Nanobody edits against a bacterial benzoate catabolism regulator

The binder covered a mixed surface on the bacterial anaerobic benzoate catabolism transcriptional regulator: a helix exposing valines, methionine, histidine and glutamate, the loop before it, and the acidic C-terminal tail. All structures were predicted, and every verdict on binding was computed from their interfaces rather than measured.

Target sequence: MSVLIKKNVQIIERNGKPEYAVLPYDDYIALTGYDNGQTVPHEVVEMMVVDDMSIIKAWRKYLGLTQKNVAAKAGISQSALAQIERAGQNPHRNTLVKLAKAMNLQLEQLDLEEN

Starting nanobody (VHH): QVQLVESGGGLVQAGGSLRLSCAASGAFADAYISTWFRQAPGKEREFVAAVFTGDGKTTYLPSVKGRFTISRDNAKNTVYLQMSSLKPEDTAVYYCGGIRRASLGSGRFKRYWGQGTQVTVSS

In silico complex, binder last:
Amino acid sequence: MSVLIKKNVQIIERNGKPEYAVLPYDDYIALTGYDNGQTVPHEVVEMMVVDDMSIIKAWRKYLGLTQKNVAAKAGISQSALAQIERAGQNPHRNTLVKLAKAMNLQLEQLDLEEN
Amino acid sequence: QVQLVESGGGLVQAGGSLRLSCAASGAFADAYISTWFRQAPGKEREFVAAVFTGDGKTTYLPSVKGRFTISRDNAKNTVYLQMSSLKPEDTAVYYCGGIRRASLGSGRFKRYWGQGTQVTVSS
């Protein structure tokens, strides 16, 4: 007699012992917290590391966006964005939320802690 | 908490070789990218080499390409920089570093730096 532990989980047994569980991909992500490829492209990370760019500037350049347009969409001045984009800055979370929305990114893709 | 400790530096004659090691405490498998930087007296810190954890892609400073090799041993939580054909201009303090997630499944990134190890190449 097999009974699903959760609504969408199937247990595969080998030699009478549970060995594998099959579950929807979204449930797997929710249970494990696995971040499957939604992070930061290699190109953005290379700009940060090789060219010493902030994560915000690297993303903006990767996306082909201007400071003027991003600042306007984020509701800040272009000079404020220029200051935020300097390497080693730790912008406030509410600023990161505005910038992520302006660049059509998830907040987690911009949230880097500098020493 | 992740701490990075470099070792393997020292004095070597031009043309010689050294292997630098960077041991990481904690969950080294969570590193997104591992790096080496260097800083010579009176100069700004410069990028030397990087390796991505996922696909093993490497990037090198052009002046060290072909002479230096970055590698990673996940089982030992250690990143290496194999340096060969060393030149006096390679003299610097070498720092390992990297970018990693604060925890597995977290969206938040954190940049780490080591304390540095001195490499001196005599002519």

Residues are numbered sequentially along each chain, not by an antibody scheme. Every edit was made in the binder and compared with the baseline, the best design up to that point.

Trial 1. Tyr32Ser shortened a CDR1 residue that lay against target Val45 and hydrogen-bonded to the backbone of target Val40. The modelled interaction got weaker, and the edit was dropped. Serine made no steady contact, the binder shifted, and its Asp55 lost a hydrogen bond to target His42. Serine was probably too short to reach the surface.

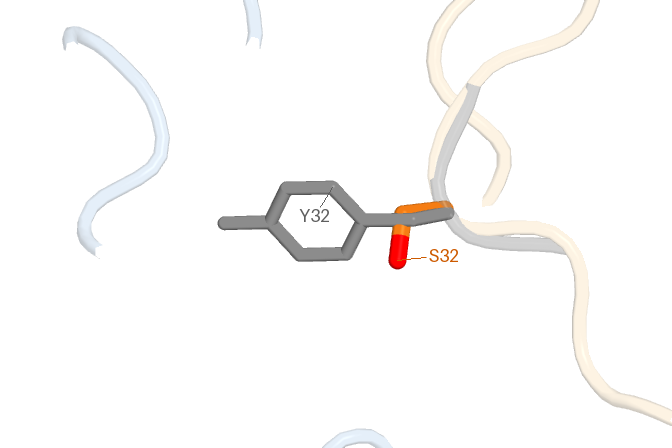
Tyr32Ser, with the old binder laid onto the new pose, shows the old side chain in gray and the new in orange, while target residues, otherwise blue, are too distant to be drawn. Each close-up shows one of several predicted models, with close polar atoms joined by dashes; the description keeps to bonds found in a majority of the models.

Trial 2. Phe52Ile in CDR2 came with Lys110Tyr and Arg111Gln in CDR3. The phenylalanine had touched target His42 and Val45, the lysine had formed a salt bridge with target Glu113, and the arginine had hydrogen-bonded to target Met48, Glu113 and Asn115. A large predicted loss left the baseline in place. No reliable pose emerged, so contacts could not explain it, although removing two positive charges beside an acidic tail was a plausible cause.

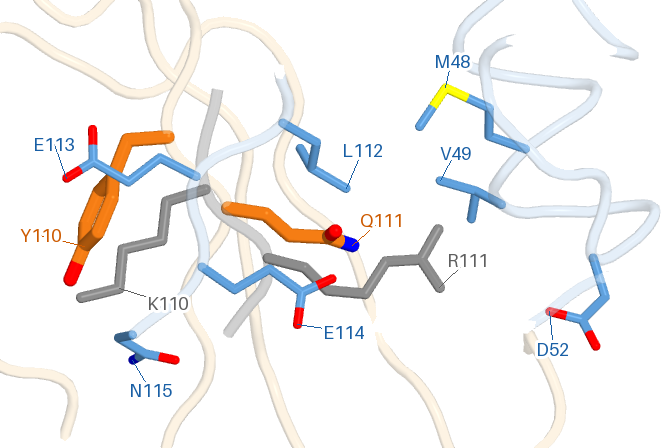
Arg111Gln and Lys110Tyr are shown with target Met48, Asp52 and Leu112 through Asn115.

Trial 3. Thr35Asp changed a CDR1 residue resting on target Val49, and Phe109Tyr changed a CDR3 residue whose backbone paired with that of target Glu113. The pair weakened the modelled interaction and was set aside. In a shifted pose, the aspartate only grazed Val49, while the tyrosine kept the pairing and added contact with target Val40. A charge beside a nonpolar valine may have been costly, but this trial alone could not separate the edits.

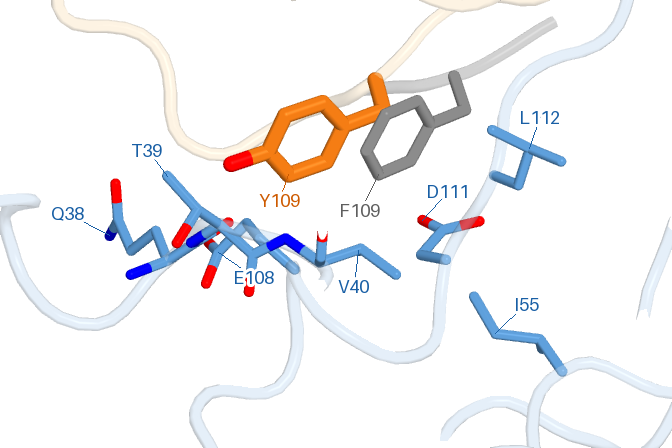
Phe109Tyr is shown with target Val40, Ile55, Asp111 and Leu112.

Trial 4. Tyr32Asn put a small amide in place of the ring that contacted target Val40 and Val45. The result was a predicted loss, and tyrosine stayed. Asparagine found no lasting partner, and the pose moved. New hydrogen bonds from CDR3 to the target's tail apparently could not make up for the shorter reach.

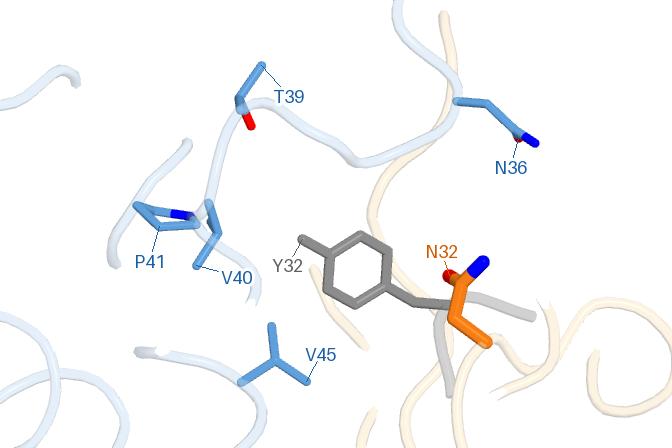
Tyr32Asn is shown with target Thr39, Val40, Pro41 and Val45.

Trial 5. Phe109Tyr was tried alone, at the residue paired through its backbone with target Glu113. The modelled interaction was essentially unchanged, so the edit was not kept. Tyrosine touched target Val40 and made backbone hydrogen bonds to target Asp111 and Glu113, with no net benefit. This pointed to Thr35Asp as the likely source of the loss in trial 3.

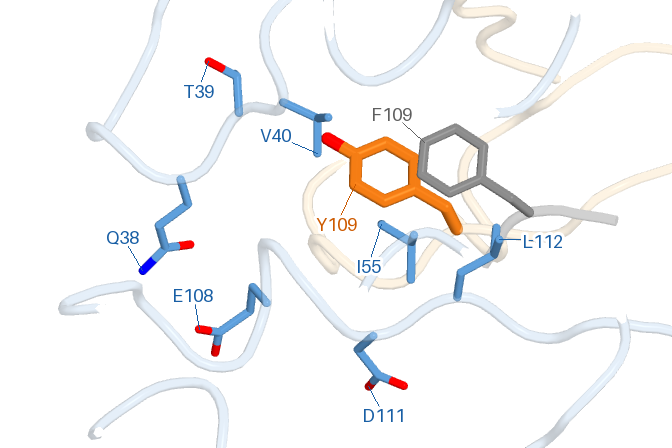
Phe109Tyr alone is shown with target Val40, Ile55, Asp111 and Leu112.

Trial 6. Phe52Leu removed the aromatic ring that lay against target His42 and Val45. The modelled interaction became weaker, and the baseline stood. Leucine still met His42 but no longer Val45, and binder Asp55 lost its hydrogen bond to that histidine. A flat ring probably fitted against the histidine better than a branched chain.

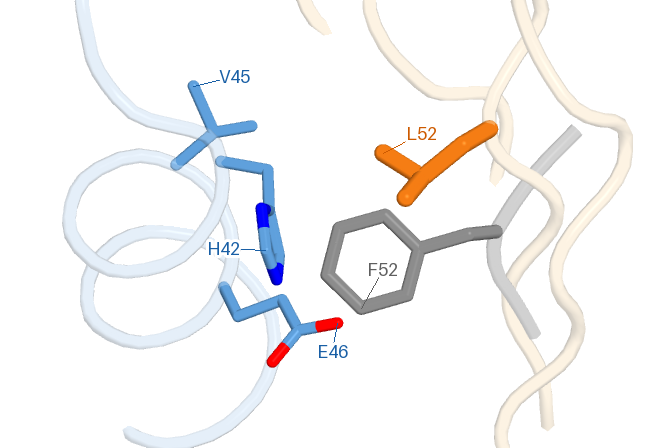
Phe52Leu is shown with target His42, Val45 and Glu46.

Trial 7. Ile33Phe, Arg101Thr and Phe109Lys were combined. The CDR1 isoleucine had covered target Val45 and Val49, the CDR3 arginine had formed a salt bridge with target Asp35, and the phenylalanine had paired with the backbone of target Glu113. The predicted loss was large, and none was kept. The binder could not be placed with confidence, leaving the cause open. One possibility was the cost of bringing lysine's charge near nonpolar target residues.

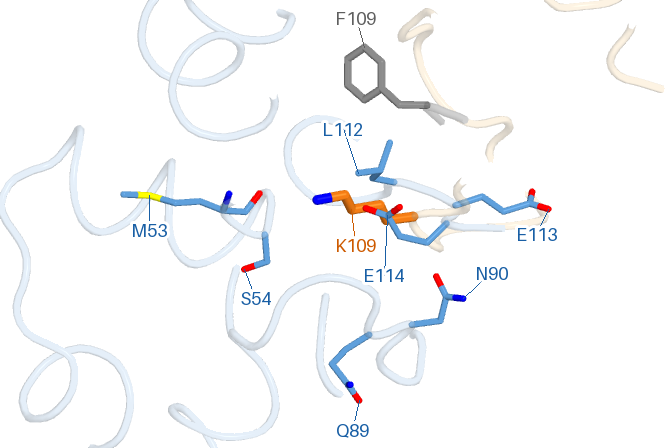
Phe109Lys, with the variant laid onto the earlier pose, is shown with target Met53, Leu112, Glu113 and Glu114.

Trial 8. Ile33Tyr and Phe109Leu changed, respectively, the residue on target Val45 and Val49 and the one paired with target Glu113. The modelled interaction got stronger, and both edits entered the baseline. In a shifted pose, tyrosine retained both valines, reached target Glu46 and hydrogen-bonded to target His42. Leucine kept the backbone pairing and settled against target Val40 and Met48. Broader coverage of the helix likely outweighed hydrogen bonds lost by binder Tyr32 and Asp55, though neither edit could be credited alone.

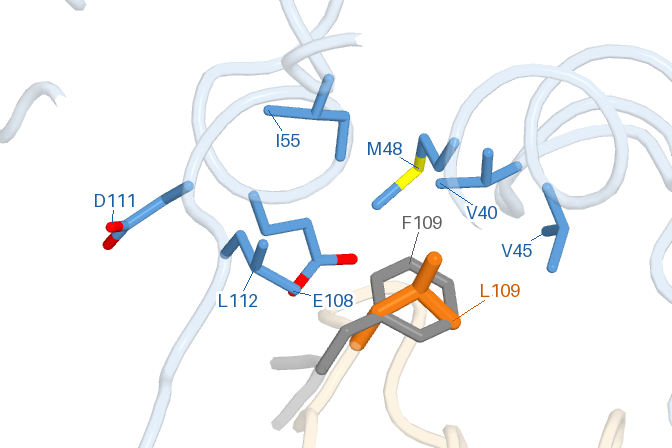
Phe109Leu is shown with target Val40, Val45, Met48 and Leu112.

Trial 9. Ser106Pro altered a CDR3 residue that only brushed target Glu108. It brought a predicted gain and was carried forward. Proline packed against that glutamate, and its ring may have steadied the loop by restricting the backbone. Binder Arg101 now hydrogen-bonded to the backbone of target Val40, and binder Leu109 reached target Val45. The hydrogen bond to target His42 passed from binder Tyr33 to Tyr32, and binder Lys57 lost its salt bridge with target Glu46.

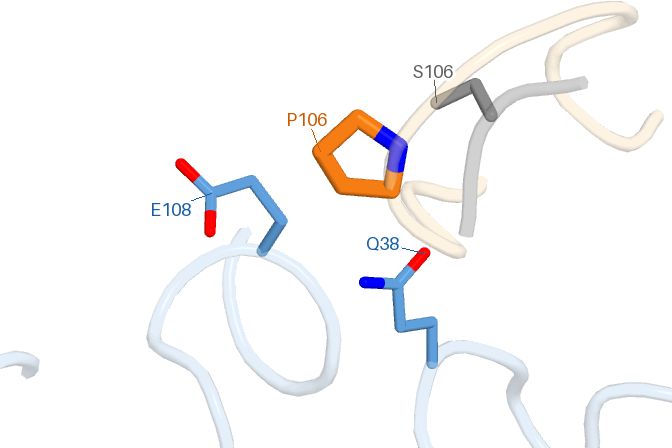
Ser106Pro is shown with target Gln38 and Glu108.

Trial 10. Ser103Asn and Arg111Gly both fell in CDR3, where the serine had no regular partner and the arginine paired with the backbone of target Glu113 and Asn115. The modelled interaction got much weaker, and both were discarded. There was no dependable pose to interpret. Glycine may have loosened the segment lying along the tail, besides removing a positive charge.

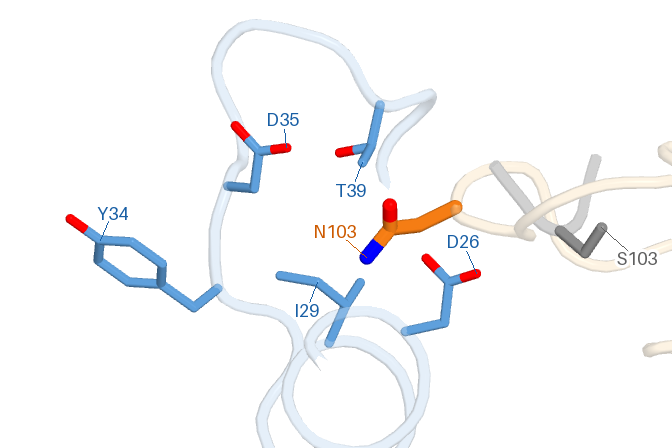
Ser103Asn, with the variant laid onto the earlier pose, is shown with target Asp26, Ile29, Tyr34 and Asp35.

Trial 11. Phe52Ala, Ile99Val and Arg111Asn each shortened a side chain. The phenylalanine had touched target His42, the CDR3 isoleucine target Val45 and Val49, and the arginine the backbone of the target's tail. A large predicted loss followed, and the baseline was retained. The pose was too uncertain to assign blame, but trimming residues at both helix and tail may have removed too much support.

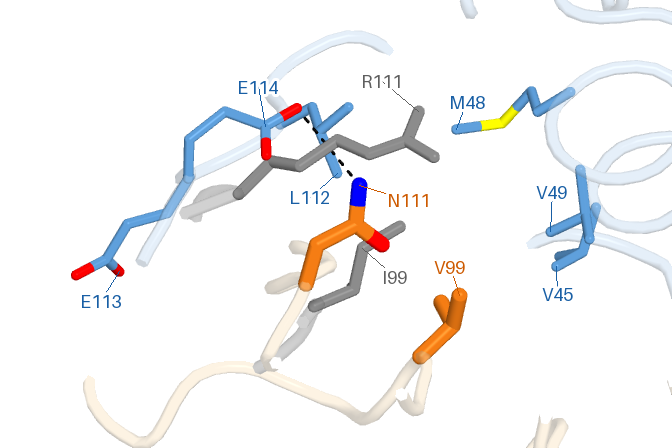
Arg111Asn and Ile99Val are shown with target Val45, Met48, Val49 and Glu113.

Trial 12. Tyr32Glu replaced a ring that now touched target Val45 and hydrogen-bonded to target His42, while Lys110Arg changed a residue lying on target Glu113. There was no clear predicted gain or loss, and neither was adopted. Glutamate preserved the His42 bond and the Val45 contact, and arginine formed a salt bridge with Glu113. Glutamate perhaps had the reach that serine and asparagine had lacked, though they were tried on a different baseline.

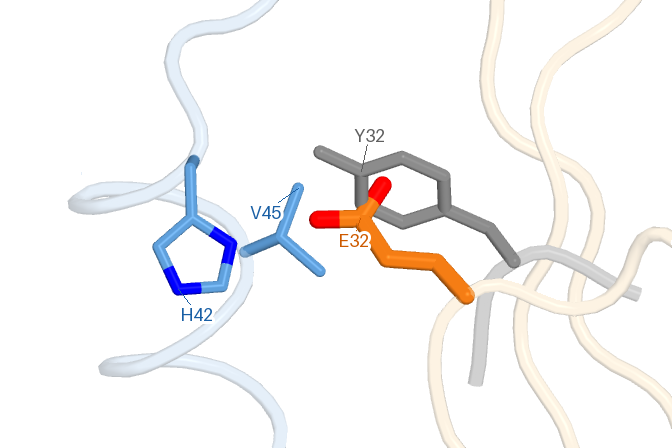
Tyr32Glu is shown with target His42 and Val45.

Trial 13. Tyr32Glu and Phe52Tyr changed two neighbors of target His42, and Gly107Ala changed a CDR3 residue paired with the backbone of target Gln38. Together they strengthened the modelled interaction and became the baseline. Glutamate and tyrosine maintained contact with His42, while alanine lay against target Asp111 and Leu112. Binder Tyr33 regained its hydrogen bond to the histidine, and binder Ser103 gained one to target Asp26. Alanine's added methyl group may have helped seat the loop, but its share was not isolated.

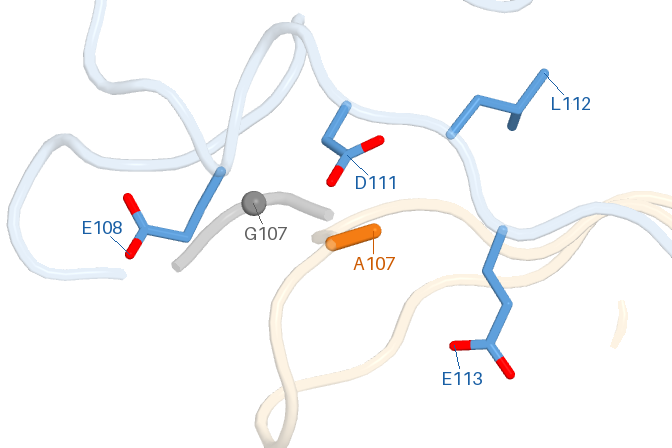
Gly107Ala, with the old binder laid onto the new pose, is shown with target Glu108, Asp111, Leu112 and Glu113.

Trial 14. Arg101Gln removed the charge from a residue that hydrogen-bonded to target Thr39 and the backbone of target Val40. The modelled interaction held about level, and arginine stayed. Glutamine kept the Val40 bond and also packed against that valine, suggesting that a long hydrogen-bond donor sufficed here.

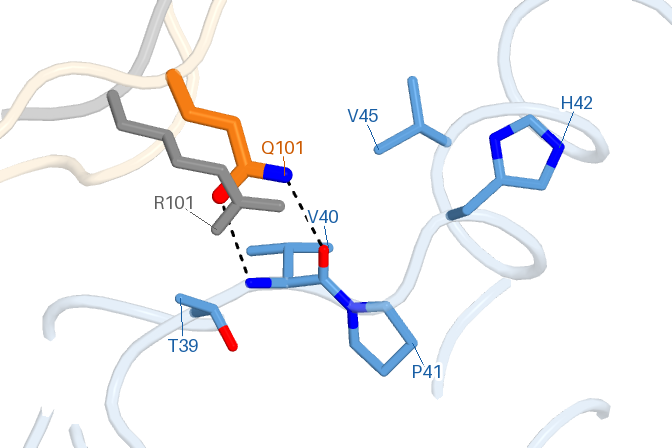
Arg101Gln is shown with target Thr39, Val40 and Pro41.

Trial 15. Thr59Asp, Pro106Arg and Arg111Asn were made together. The CDR2 threonine had rested on target Val50, the proline had lightly touched target Glu108 and Asp111, and the arginine had run along target Glu113 to Asn115. The set was rejected after a large predicted loss. Aspartate sat near the like charge of target Glu46, and the new arginine made only glancing contact. Asparagine kept the backbone bonds but touched target Leu112 instead of Glu114. Repulsion, a looser loop and lost charge at the tail could each have contributed.

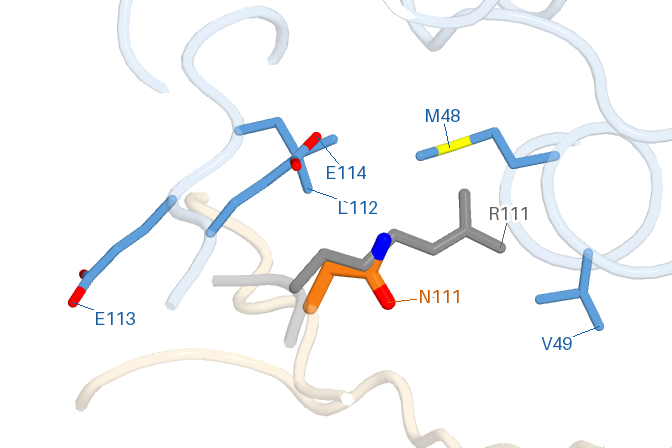
Arg111Asn is shown with target Met48, Leu112, Glu113 and Glu114.

Trial 16. Lys110His and Arg111Val replaced the lysine salt-bridged to target Glu113 and the arginine lying on target Glu114. The modelled interaction became far weaker, leaving the baseline unchanged. Histidine touched Glu113 without a salt bridge, valine touched target Leu112, and binder Ala107 lost its packing. Because the backbone pairing survived, the loss of long, positive side chains seemed the likelier cause, even though binder Arg108 picked up salt bridges to the tail.

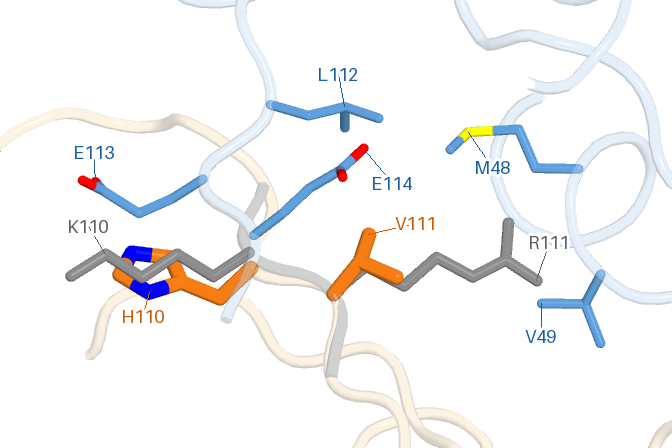
Arg111Val and Lys110His are shown with target Met48, Leu112, Glu113 and Glu114.

Trial 17. Tyr33Asn replaced the ring that spanned target His42, Val45, Glu46 and Val49. This single edit gave a large predicted loss and was not kept. Asparagine scarcely reached the two valines and made no bond to His42, while binder Ser103 and Ala107 also lost their contacts. The small polar side chain probably could not cover the helix face as tyrosine had.

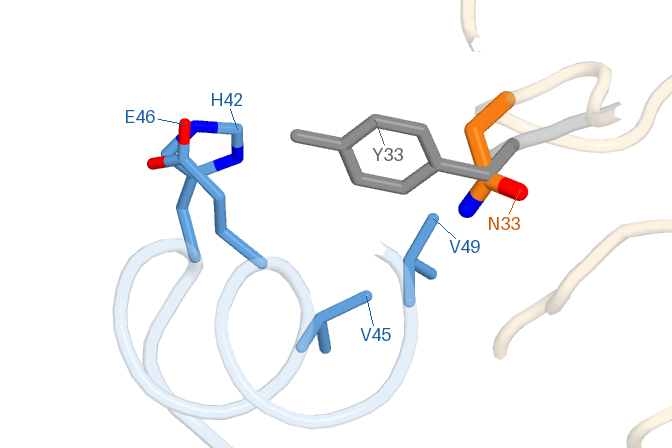
Tyr33Asn is shown with target His42, Val45, Glu46 and Val49.

The best design came from trial 13 and carried Tyr32Glu, Ile33Tyr, Phe52Tyr, Ser106Pro, Gly107Ala and Phe109Leu. Its modelled interaction was far stronger than that of the starting design, and its interface was predicted with confidence.

Final sequence: QVQLVESGGGLVQAGGSLRLSCAASGAFADAEYSTWFRQAPGKEREFVAAVYTGDGKTTYLPSVKGRFTISRDNAKNTVYLQMSSLKPEDTAVYYCGGIRRASLGPARLKRYWGQGTQVTVSS

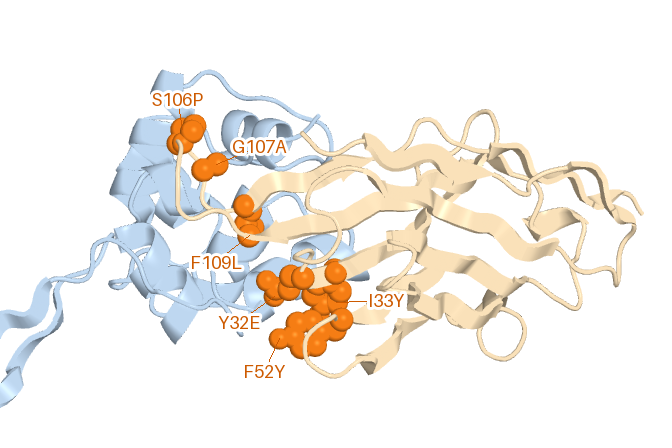
The final complex is shown with the target in pale blue, the binder in pale orange and the side chains that differ from the start as orange spheres.

On the target's helix, the predictions favored broad nonpolar coverage with hydrogen bonds to His42. In the binder, that meant tyrosine at 33, an aromatic ring at 52, and a side chain at 32 long enough to reach the target, such as tyrosine or glutamate. Binder Leu109, Ile99 and framework Phe47 covered the nearby valines and methionine.

Along the acidic tail, the predictions favored backbone pairing through binder positions 109 and 111, with lysine or arginine at 110 and arginine at 111. Every trial that replaced Arg111 gave a large predicted loss, though it was never changed alone. Proline was favored at 106, alanine at 107 belonged to a favorable combination, and 101 accepted arginine or glutamine.

The predictions disfavored short polar residues at binder positions 32 and 33 and leucine at 52. With less certainty, they also argued against aspartate at 35 or 59, beside target Val49 and Glu46 respectively, and against removing the positive charges that faced the tail.